Student: The target is TsaE from Flavobacteriales, a protein of tRNA threonylcarbamoyladenosine biosynthesis. Its site is a largely helical patch, and the binder is a 67-residue miniprotein.

Target: MIIEIENESALKQAAEKLISTYGLGVYAFKGDMGAGKTTFIRNILHYIGISDFEGSPTFAIIQCYGGTNLIYHLDCYRIENQAEGFDIGLFELFTDSAYFFIEWPEKIESFLPTNVIWVYIRKEENSEKRIIEITHDNQP

Starting binder: STKEEDDTMIAAFNVMKALAANGEPVNEETVVRGLLRVPGVTQAIIDKMMPEIRELLRRFLRVLAKQ

Predicted starting complex, target first:
Amino acid sequence: MIIEIENESALKQAAEKLISTYGLGVYAFKGDMGAGKTTFIRNILHYIGISDFEGSPTFAIIQCYGGTNLIYHLDCYRIENQAEGFDIGLFELFTDSAYFFIEWPEKIESFLPTNVIWVYIRKEENSEKRIIEITHDNQP
Amino acid sequence: STKEEDDTMIAAFNVMKALAANGEPVNEETVVRGLLRVPGVTQAIIDKMMPEIRELLRRFLRVLAKQ
């Protein structure tokens, strides 16, 4: 699934379509710094009922939101070694029935479950447009 | 921890996942046997990391029991 993002309205519609299609699960966001991963996650969180977005948890690594469903926002940017995932309990965390929104998922590849929803975001050259490509497979 | 230690723990985790996925027993003996097949993993590093491997195994088996 490929979505072109020209404005905030398109981003909100993309967030709605993504969550309506896949539901609870692990969403892994790939893209360069500044591509719009955090902004898209904010719109996703807003769609599923979170009005108090706290930004990317770059230092804390994991931000949890409550409500009807558990919601985890992970920012793995500062993880330098995959084995750090053991100390912060990633293996056990991914067994929860919840939403997981993961930035920099390549930092924790060994901990990702099967059936990850991959969200690739890139900025189109010489434009404020973004391209969102979504793939879903059973491979880590 | 050192890179060798960290790599050994990731390898142990991958062995546990592979054993479980194949329907094979997941225990200390099968994990050690699997680890010795991983290039660069020696009995010396396994012995050094055994306390951490046992803790990871306990955590892994607890998660399996919940499924």
């Amino acid at each position: 699934m490929i979505i072109e993002i020209e404005n905030e309205s398109a981003l909100k519609q993309a967030a709605e379509k993504l969550i309506s299609t896949y539901g609870l699960g692990v969403y892994a966001f790939k893209g360069d710094m500044g591509a719009g991963k955090t902004t898209f996650i904010r719109n996703i969180l807003h769609y599923i009922g979170i009005s108090d977005f706290e930004g990317s948890p770059t230092f804390a690594i994991i931000q949890c939101y409550g409500g009807t469903n558990l919601i985890y926002h992970l920012d793995c940017y500062r993880i330098e070694n995959q084995a750090e995932g053991f100390d912060i309990g990633l293996f056990e965390l991914f067994t929860d029935s919840a939403y997981f929104f993961i930035e920099w998922p390549e930092k924790i590849e060994s901990f990702l479950p099967t059936n990850v929803i991959w969200v690739y975001i890139r900025k189109e050259e010489n434009s404020e447009k973004r391209i969102i490509e979504i793939t879903h497979d059973n491979q880590p | 921890s050192t890179k060798e230690e960290d790599d050994t723990m990731i390898a142990a985790f991958n062995v546990m996942k592979a054993l479980a996925a194949n329907g094979e027993p997941v225990n200390e003996e099968t994990v050690v046997r699997g680890l010795l097949r991983v290039p660069g993993v020696t009995q010396a590093i396994i012995d050094k990391m055994m306390p951490e491997i046992r803790e990871l195994l306990r955590r892994f088996l607890r998660v399996l029991a919940k499924q």

Tutor: All structures and binding effects here are computed, and only experiments could confirm them.

Student: The binder's L56, in helix 3, rests against target F86. Does L56->A outperform the starting design?

Tutor: No, it is predicted to underperform, with no reliable placement on the target. Alanine is probably too short to cover the ring.

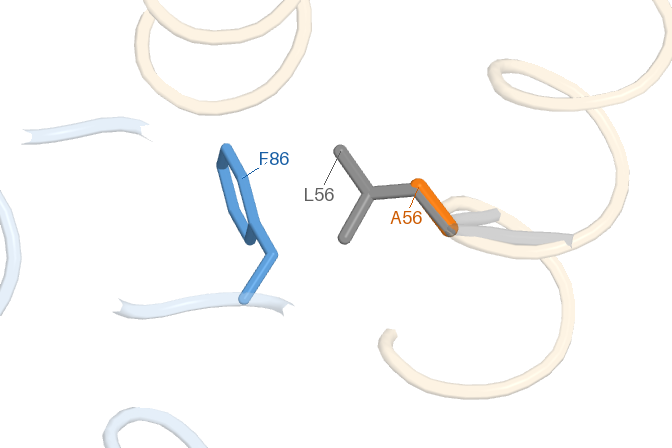
L56->A overlaid on the earlier pose near target F86, with old side chains gray, new ones orange and target residues blue. Dashes in these pictures mark polar contacts in a single prediction; a bond that most other predictions lack is treated as absent in the text.

Student: Consider F60->L, where helix 3 meets target F91. Does it raise, lower or preserve binding?

Tutor: It lowers predicted binding sharply, leaving the pose uncertain. Leucine is hydrophobic too, but may lack the broad aromatic face needed here.

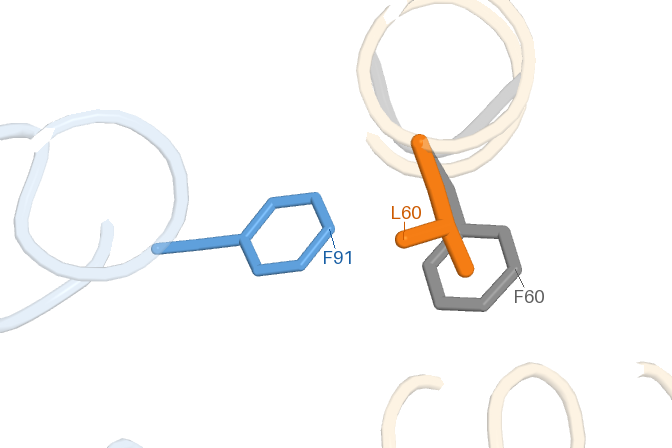
F60->L overlaid on the earlier pose near target F91.

Student: R59, in helix 3, hydrogen-bonds to target F86's backbone and forms a salt bridge with target E92. Does R59->H bind more or less avidly?

Tutor: Far less avidly in the prediction, with no dependable pose. Shorter and mostly neutral, histidine probably cannot replace those interactions.

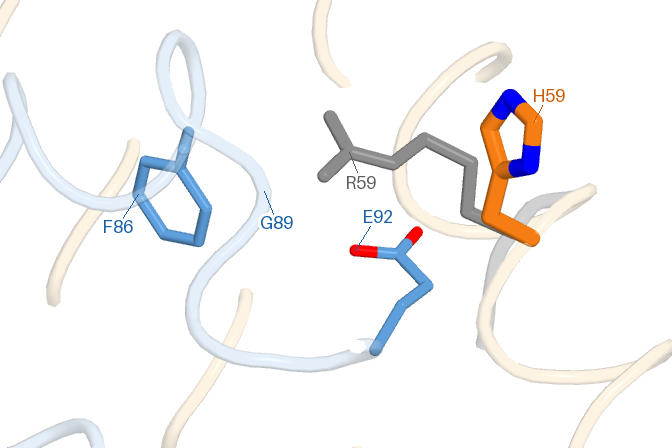
R59->H overlaid on the earlier pose near target F86, G89 and E92.

Student: M9, in helix 1, touches target F86. What happens with M9->L and R59->H together?

Tutor: Predicted binding gets much weaker, again without a clear placement. R59->H did that alone, so we learn little about leucine.

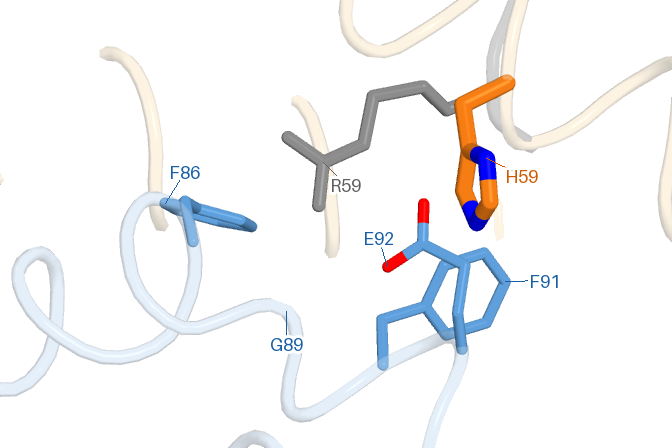
R59->H from this pair, overlaid on the earlier pose near target F86, G89, F91 and E92.

Student: I10, in helix 1, nestles among target Q82, F86, S110 and F111. Is I10->W likely to strengthen binding?

Tutor: No, it is expected to weaken it greatly, and the pose becomes doubtful. Tryptophan may be too bulky for this space.

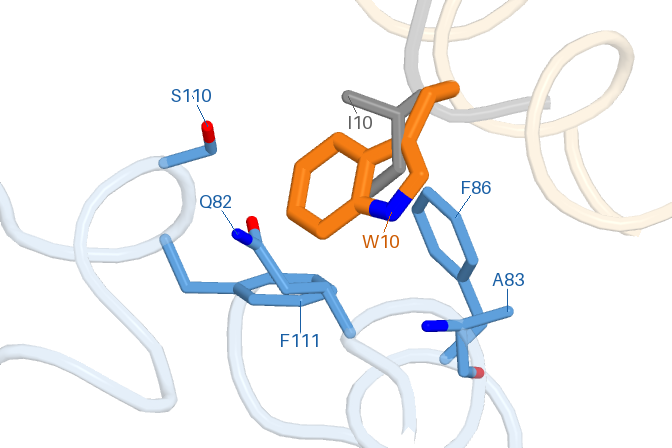
I10->W with target Q82, A83, F86, S110 and F111.

Student: Does R59->M undermine a design whose arginine engages target F86 and E92?

Tutor: Yes, severely, in the model, and no trustworthy pose emerges. Methionine is long but uncharged, so together with histidine it suggests that arginine's charged, hydrogen-bonding tip matters.

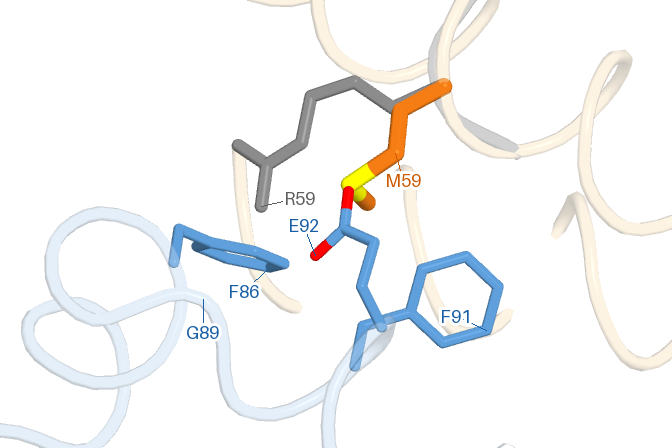
R59->M overlaid on the earlier pose near target F86, G89, F91 and E92.

Student: E52, in helix 3, makes no lasting target contact. Does E52->R outperform the best design so far?

Tutor: Yes, it is predicted to, and we carry it forward. Arginine makes no lasting contact either. The charge reversal might suit this acidic target, but the contacts offer no explanation.

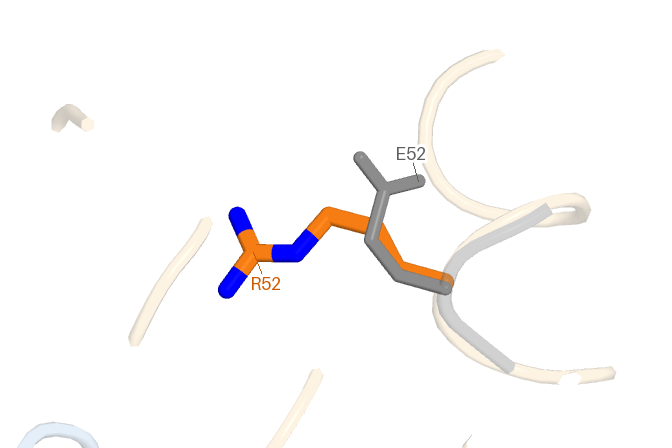
E52->R, with no target residue close enough to draw.

Student: In helix 1, D6 lies against target N81 and A83, and K17 hydrogen-bonds to target S110's backbone. Consider D6->Y with K17->R: how does binding respond?

Tutor: Predicted binding drops steeply, and the pose is unresolved. Tyrosine might crowd its neighbors, but either substitution could be responsible.

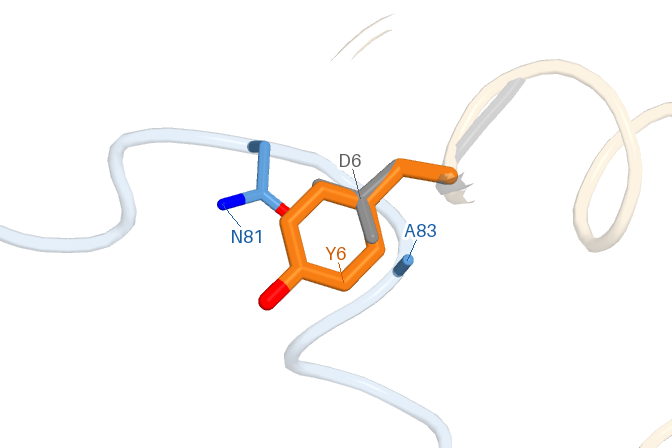
D6->Y overlaid on the earlier pose near target N81 and A83.

Student: Does D6->L alone, beside the same N81 and A83, bind more or less avidly?

Tutor: Far less avidly, by prediction, with no secure placement. Leucine is similar in size, so polarity probably matters: aspartate hydrogen-bonds to target N81 in the starting model, which leucine's side chain cannot do.

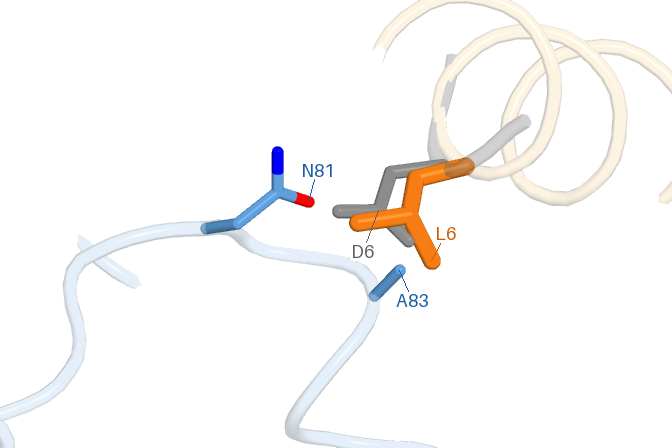
D6->L with target N81 and A83.

Student: What happens if we go with D6->E and K17->L, at those contacts with target N81, A83 and S110?

Tutor: Modelled binding gets much weaker, and the pose is unreliable. Glutamate keeps the charge but may overreach, while leucine gives up lysine's hydrogen bond. We cannot separate their effects.

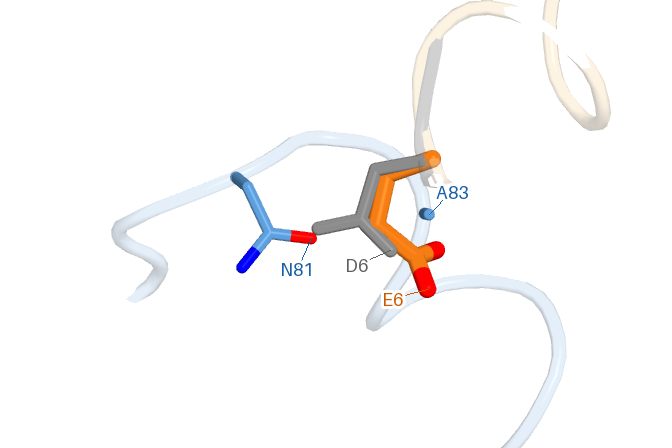
D6->E overlaid on the earlier pose near target N81 and A83.

Student: T2 sits in a binder loop without a persistent target contact. Is T2->S likely to strengthen binding?

Tutor: No, it is predicted to be neutral and is not kept. Serine is chemically similar and also stays clear of the target.

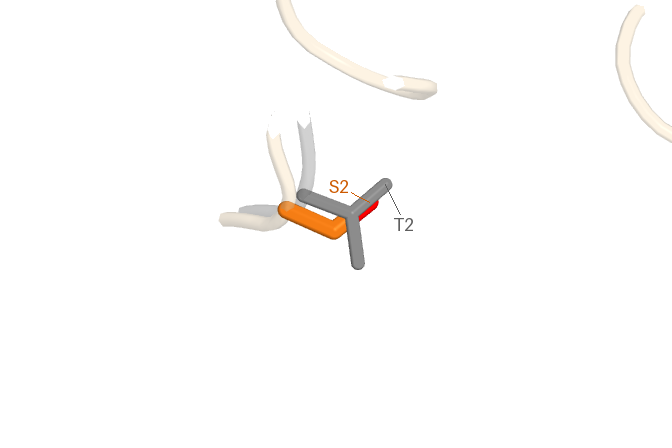
T2->S, with no target residue close enough to draw.

Student: D6 touches target N81 and A83, while R59 now touches target F91 as well as F86 and E92. Does D6->E with R59->Y undermine the design?

Tutor: Yes, heavily, according to the prediction, which finds no convincing pose. Tyrosine cannot form the salt bridge, though glutamate may share the blame.

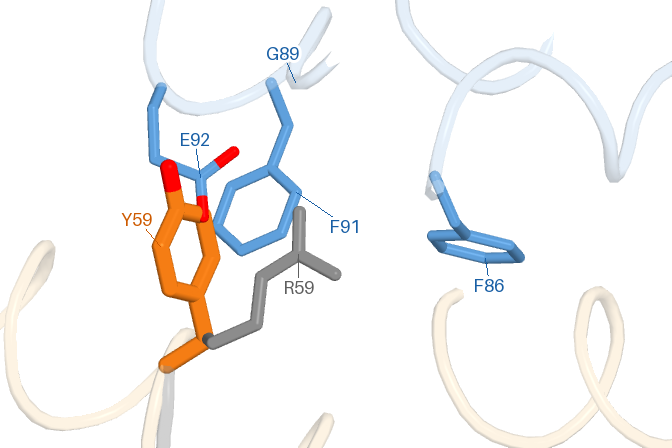
R59->Y overlaid on the earlier pose near target F86, G89, F91 and E92.

Student: I10 currently touches target Q82, A83, F86, S110 and F111, and V63, in helix 3, touches target F91 and E92. Does I10->F with V63->I outperform the best design so far?

Tutor: No, it is predicted to underperform. F10 keeps the same neighbors and I63 adds target T95, but K17 loses its hydrogen bond to target S110. Extra bulk from either substitution may shift the binder.

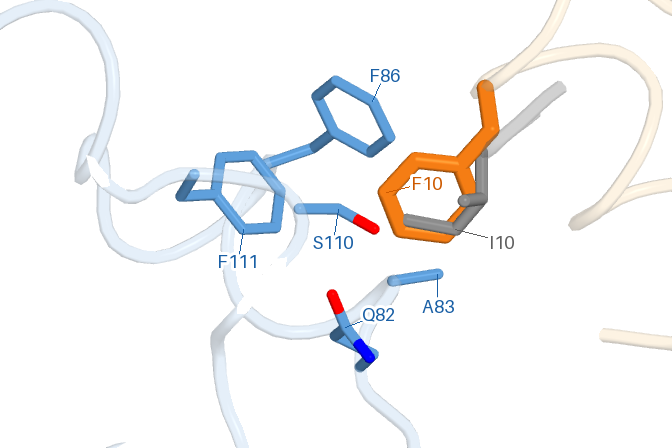
I10->F with target Q82, A83, F86, S110 and F111.

Student: In helix 1, F13 lies against target F86, F91 and F111, and N14 grazes target S110. Consider F13->Y with N14->D: does it raise, lower or preserve binding?

Tutor: It lowers predicted binding, although both keep their contacts. A hydroxyl among hydrophobic rings could be costly, as could a new negative charge at the edge.

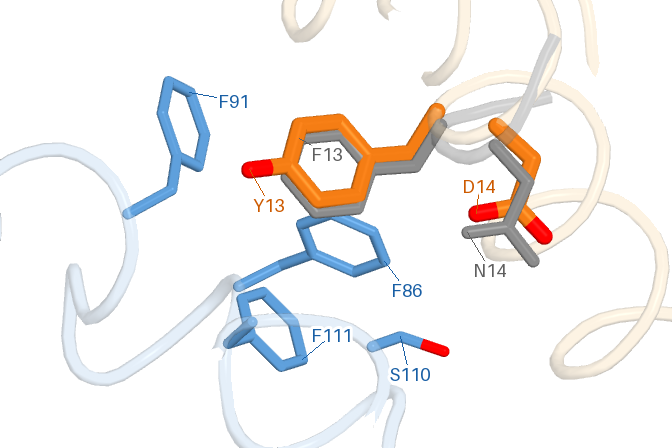
F13->Y and N14->D with target F86, F91, S110 and F111.

Student: V38, in a binder loop, has no regular target partner. Does V38->I bind more or less avidly?

Tutor: About equally avidly in the model, so valine stays. The added carbon brings no lasting contact.

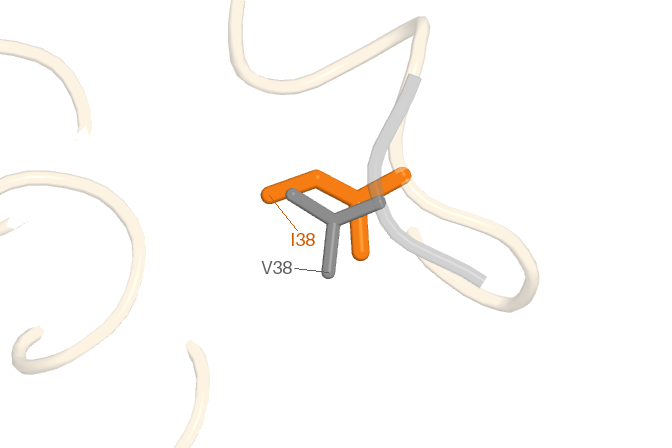
V38->I, with no target residue close enough to draw.

Student: M9 touches target F86, and K17 bonds to target S110's backbone. What happens with M9->A and K17->R?

Tutor: Predicted binding gets weaker. A9 still touches F86, and R17 hydrogen-bonds to the backbone of target S110 and L112. Alanine may cover too little of the ring, though this round does not isolate it. An extra hydrogen bond is no guarantee of a gain.

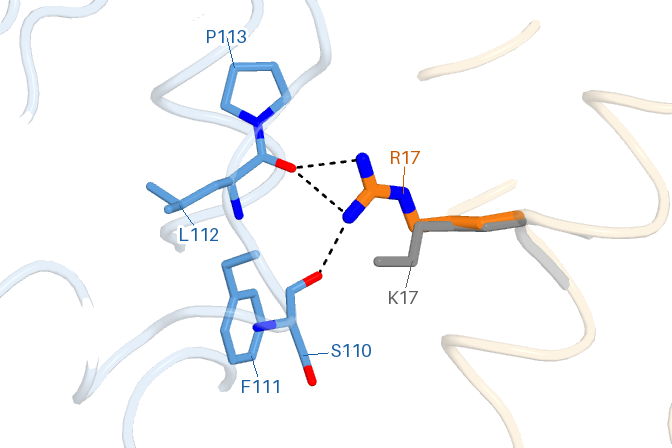
K17->R with target S110, F111, L112 and P113.

Student: R37, in helix 2, makes no sustained target contact. Is R37->K likely to strengthen binding?

Tutor: No, the prediction is neutral, and arginine stays. Lysine preserves the charge and likewise remains outside the interface.

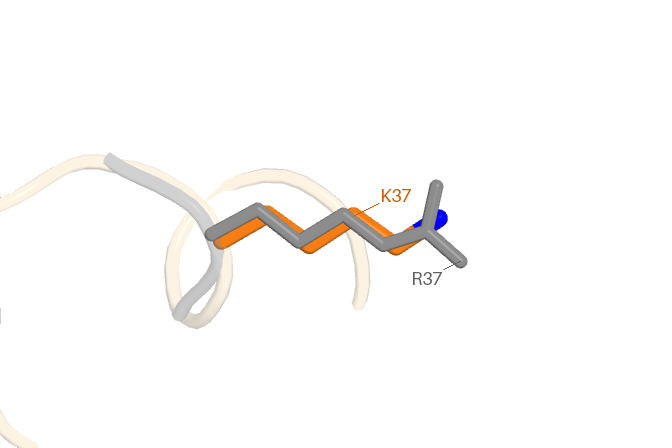
R37->K, with no target residue close enough to draw.

Student: R58, in helix 3, also lacks a stable target contact. Does R58->P undermine the best design so far?

Tutor: No, it builds on it, with a large predicted gain, and is carried forward. P58 makes no lasting contact, but the binder's V63 gains one with target T95. Proline usually disrupts helices. Here it might bend helix 3 favorably, though the contacts do not establish that.

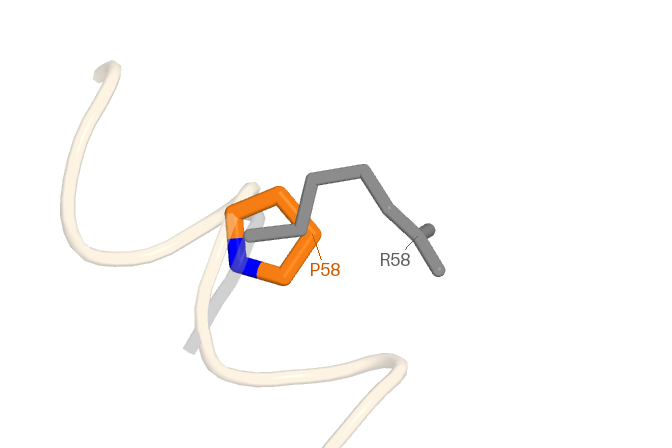
R58->P, with no target residue close enough to draw.

Student: P25, in a binder loop, stays off the target, while L56 now touches target F86 and F91. Does P25->D with L56->Y outperform the best design so far?

Tutor: Yes, it is predicted to, and both are kept. D25 stays off the target, and Y56 touches F86 alone. Target F91 gains contact with the binder's F60 and loses it with R59. Tyrosine may cover F86 better, which fits alanine's poor showing, but neither substitution can be credited separately.

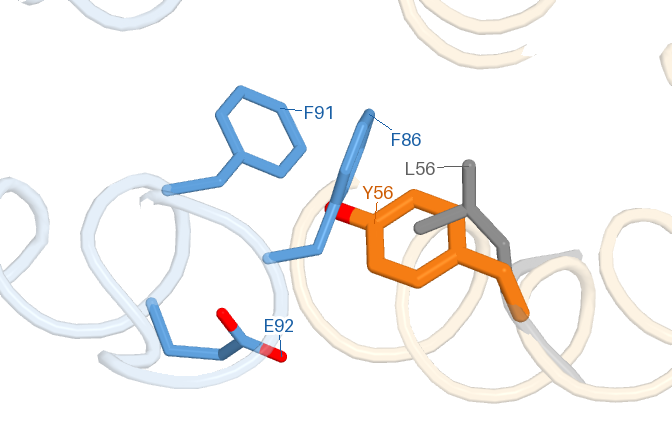
L56->Y with target F86, F91 and E92.

Student: Which design is best overall?

Tutor: The one combining E52->R, R58->P, P25->D and L56->Y. Its predicted binding is far better than the start's, and its interface is modelled with confidence.

Final binder: STKEEDDTMIAAFNVMKALAANGEDVNEETVVRGLLRVPGVTQAIIDKMMPRIREYLPRFLRVLAKQ

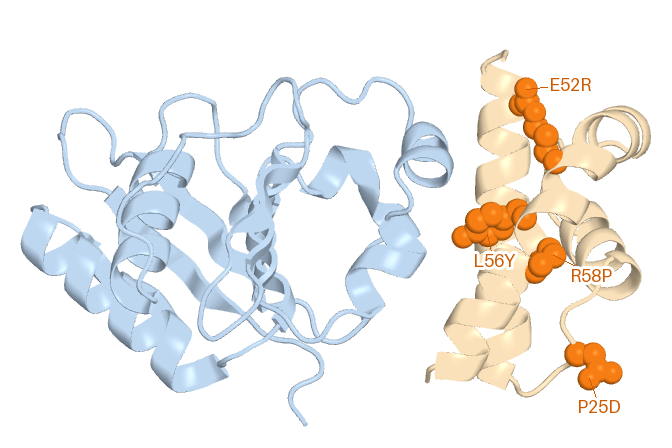
The final complex, with the target pale blue, the binder pale orange and side chains that differ from the start as orange spheres.

Student: So what does this target want from a binder?

Tutor: The predictions favor hydrophobic cover for target F86, F91 and F111, supplied by the binder's helices 1 and 3. That means medium-sized I10, aromatic F13 and F60, substantial side chains at 9 and 56, such as methionine and tyrosine, and compact V63.

Around that core, they favor specific polar partners: short, acidic D6 for target N81, K17 for target S110's backbone, and especially R59 for target F86's backbone and E92. Away from the interface, they favor arginine at 52 and proline at 58, for reasons that remain unclear.

They argue against replacing D6 or R59, shrinking the side chains at 56 or 60, and putting bulky tryptophan at 10. On evidence from paired substitutions only, be wary also of alanine at 9, phenylalanine at 10 and tyrosine at 13.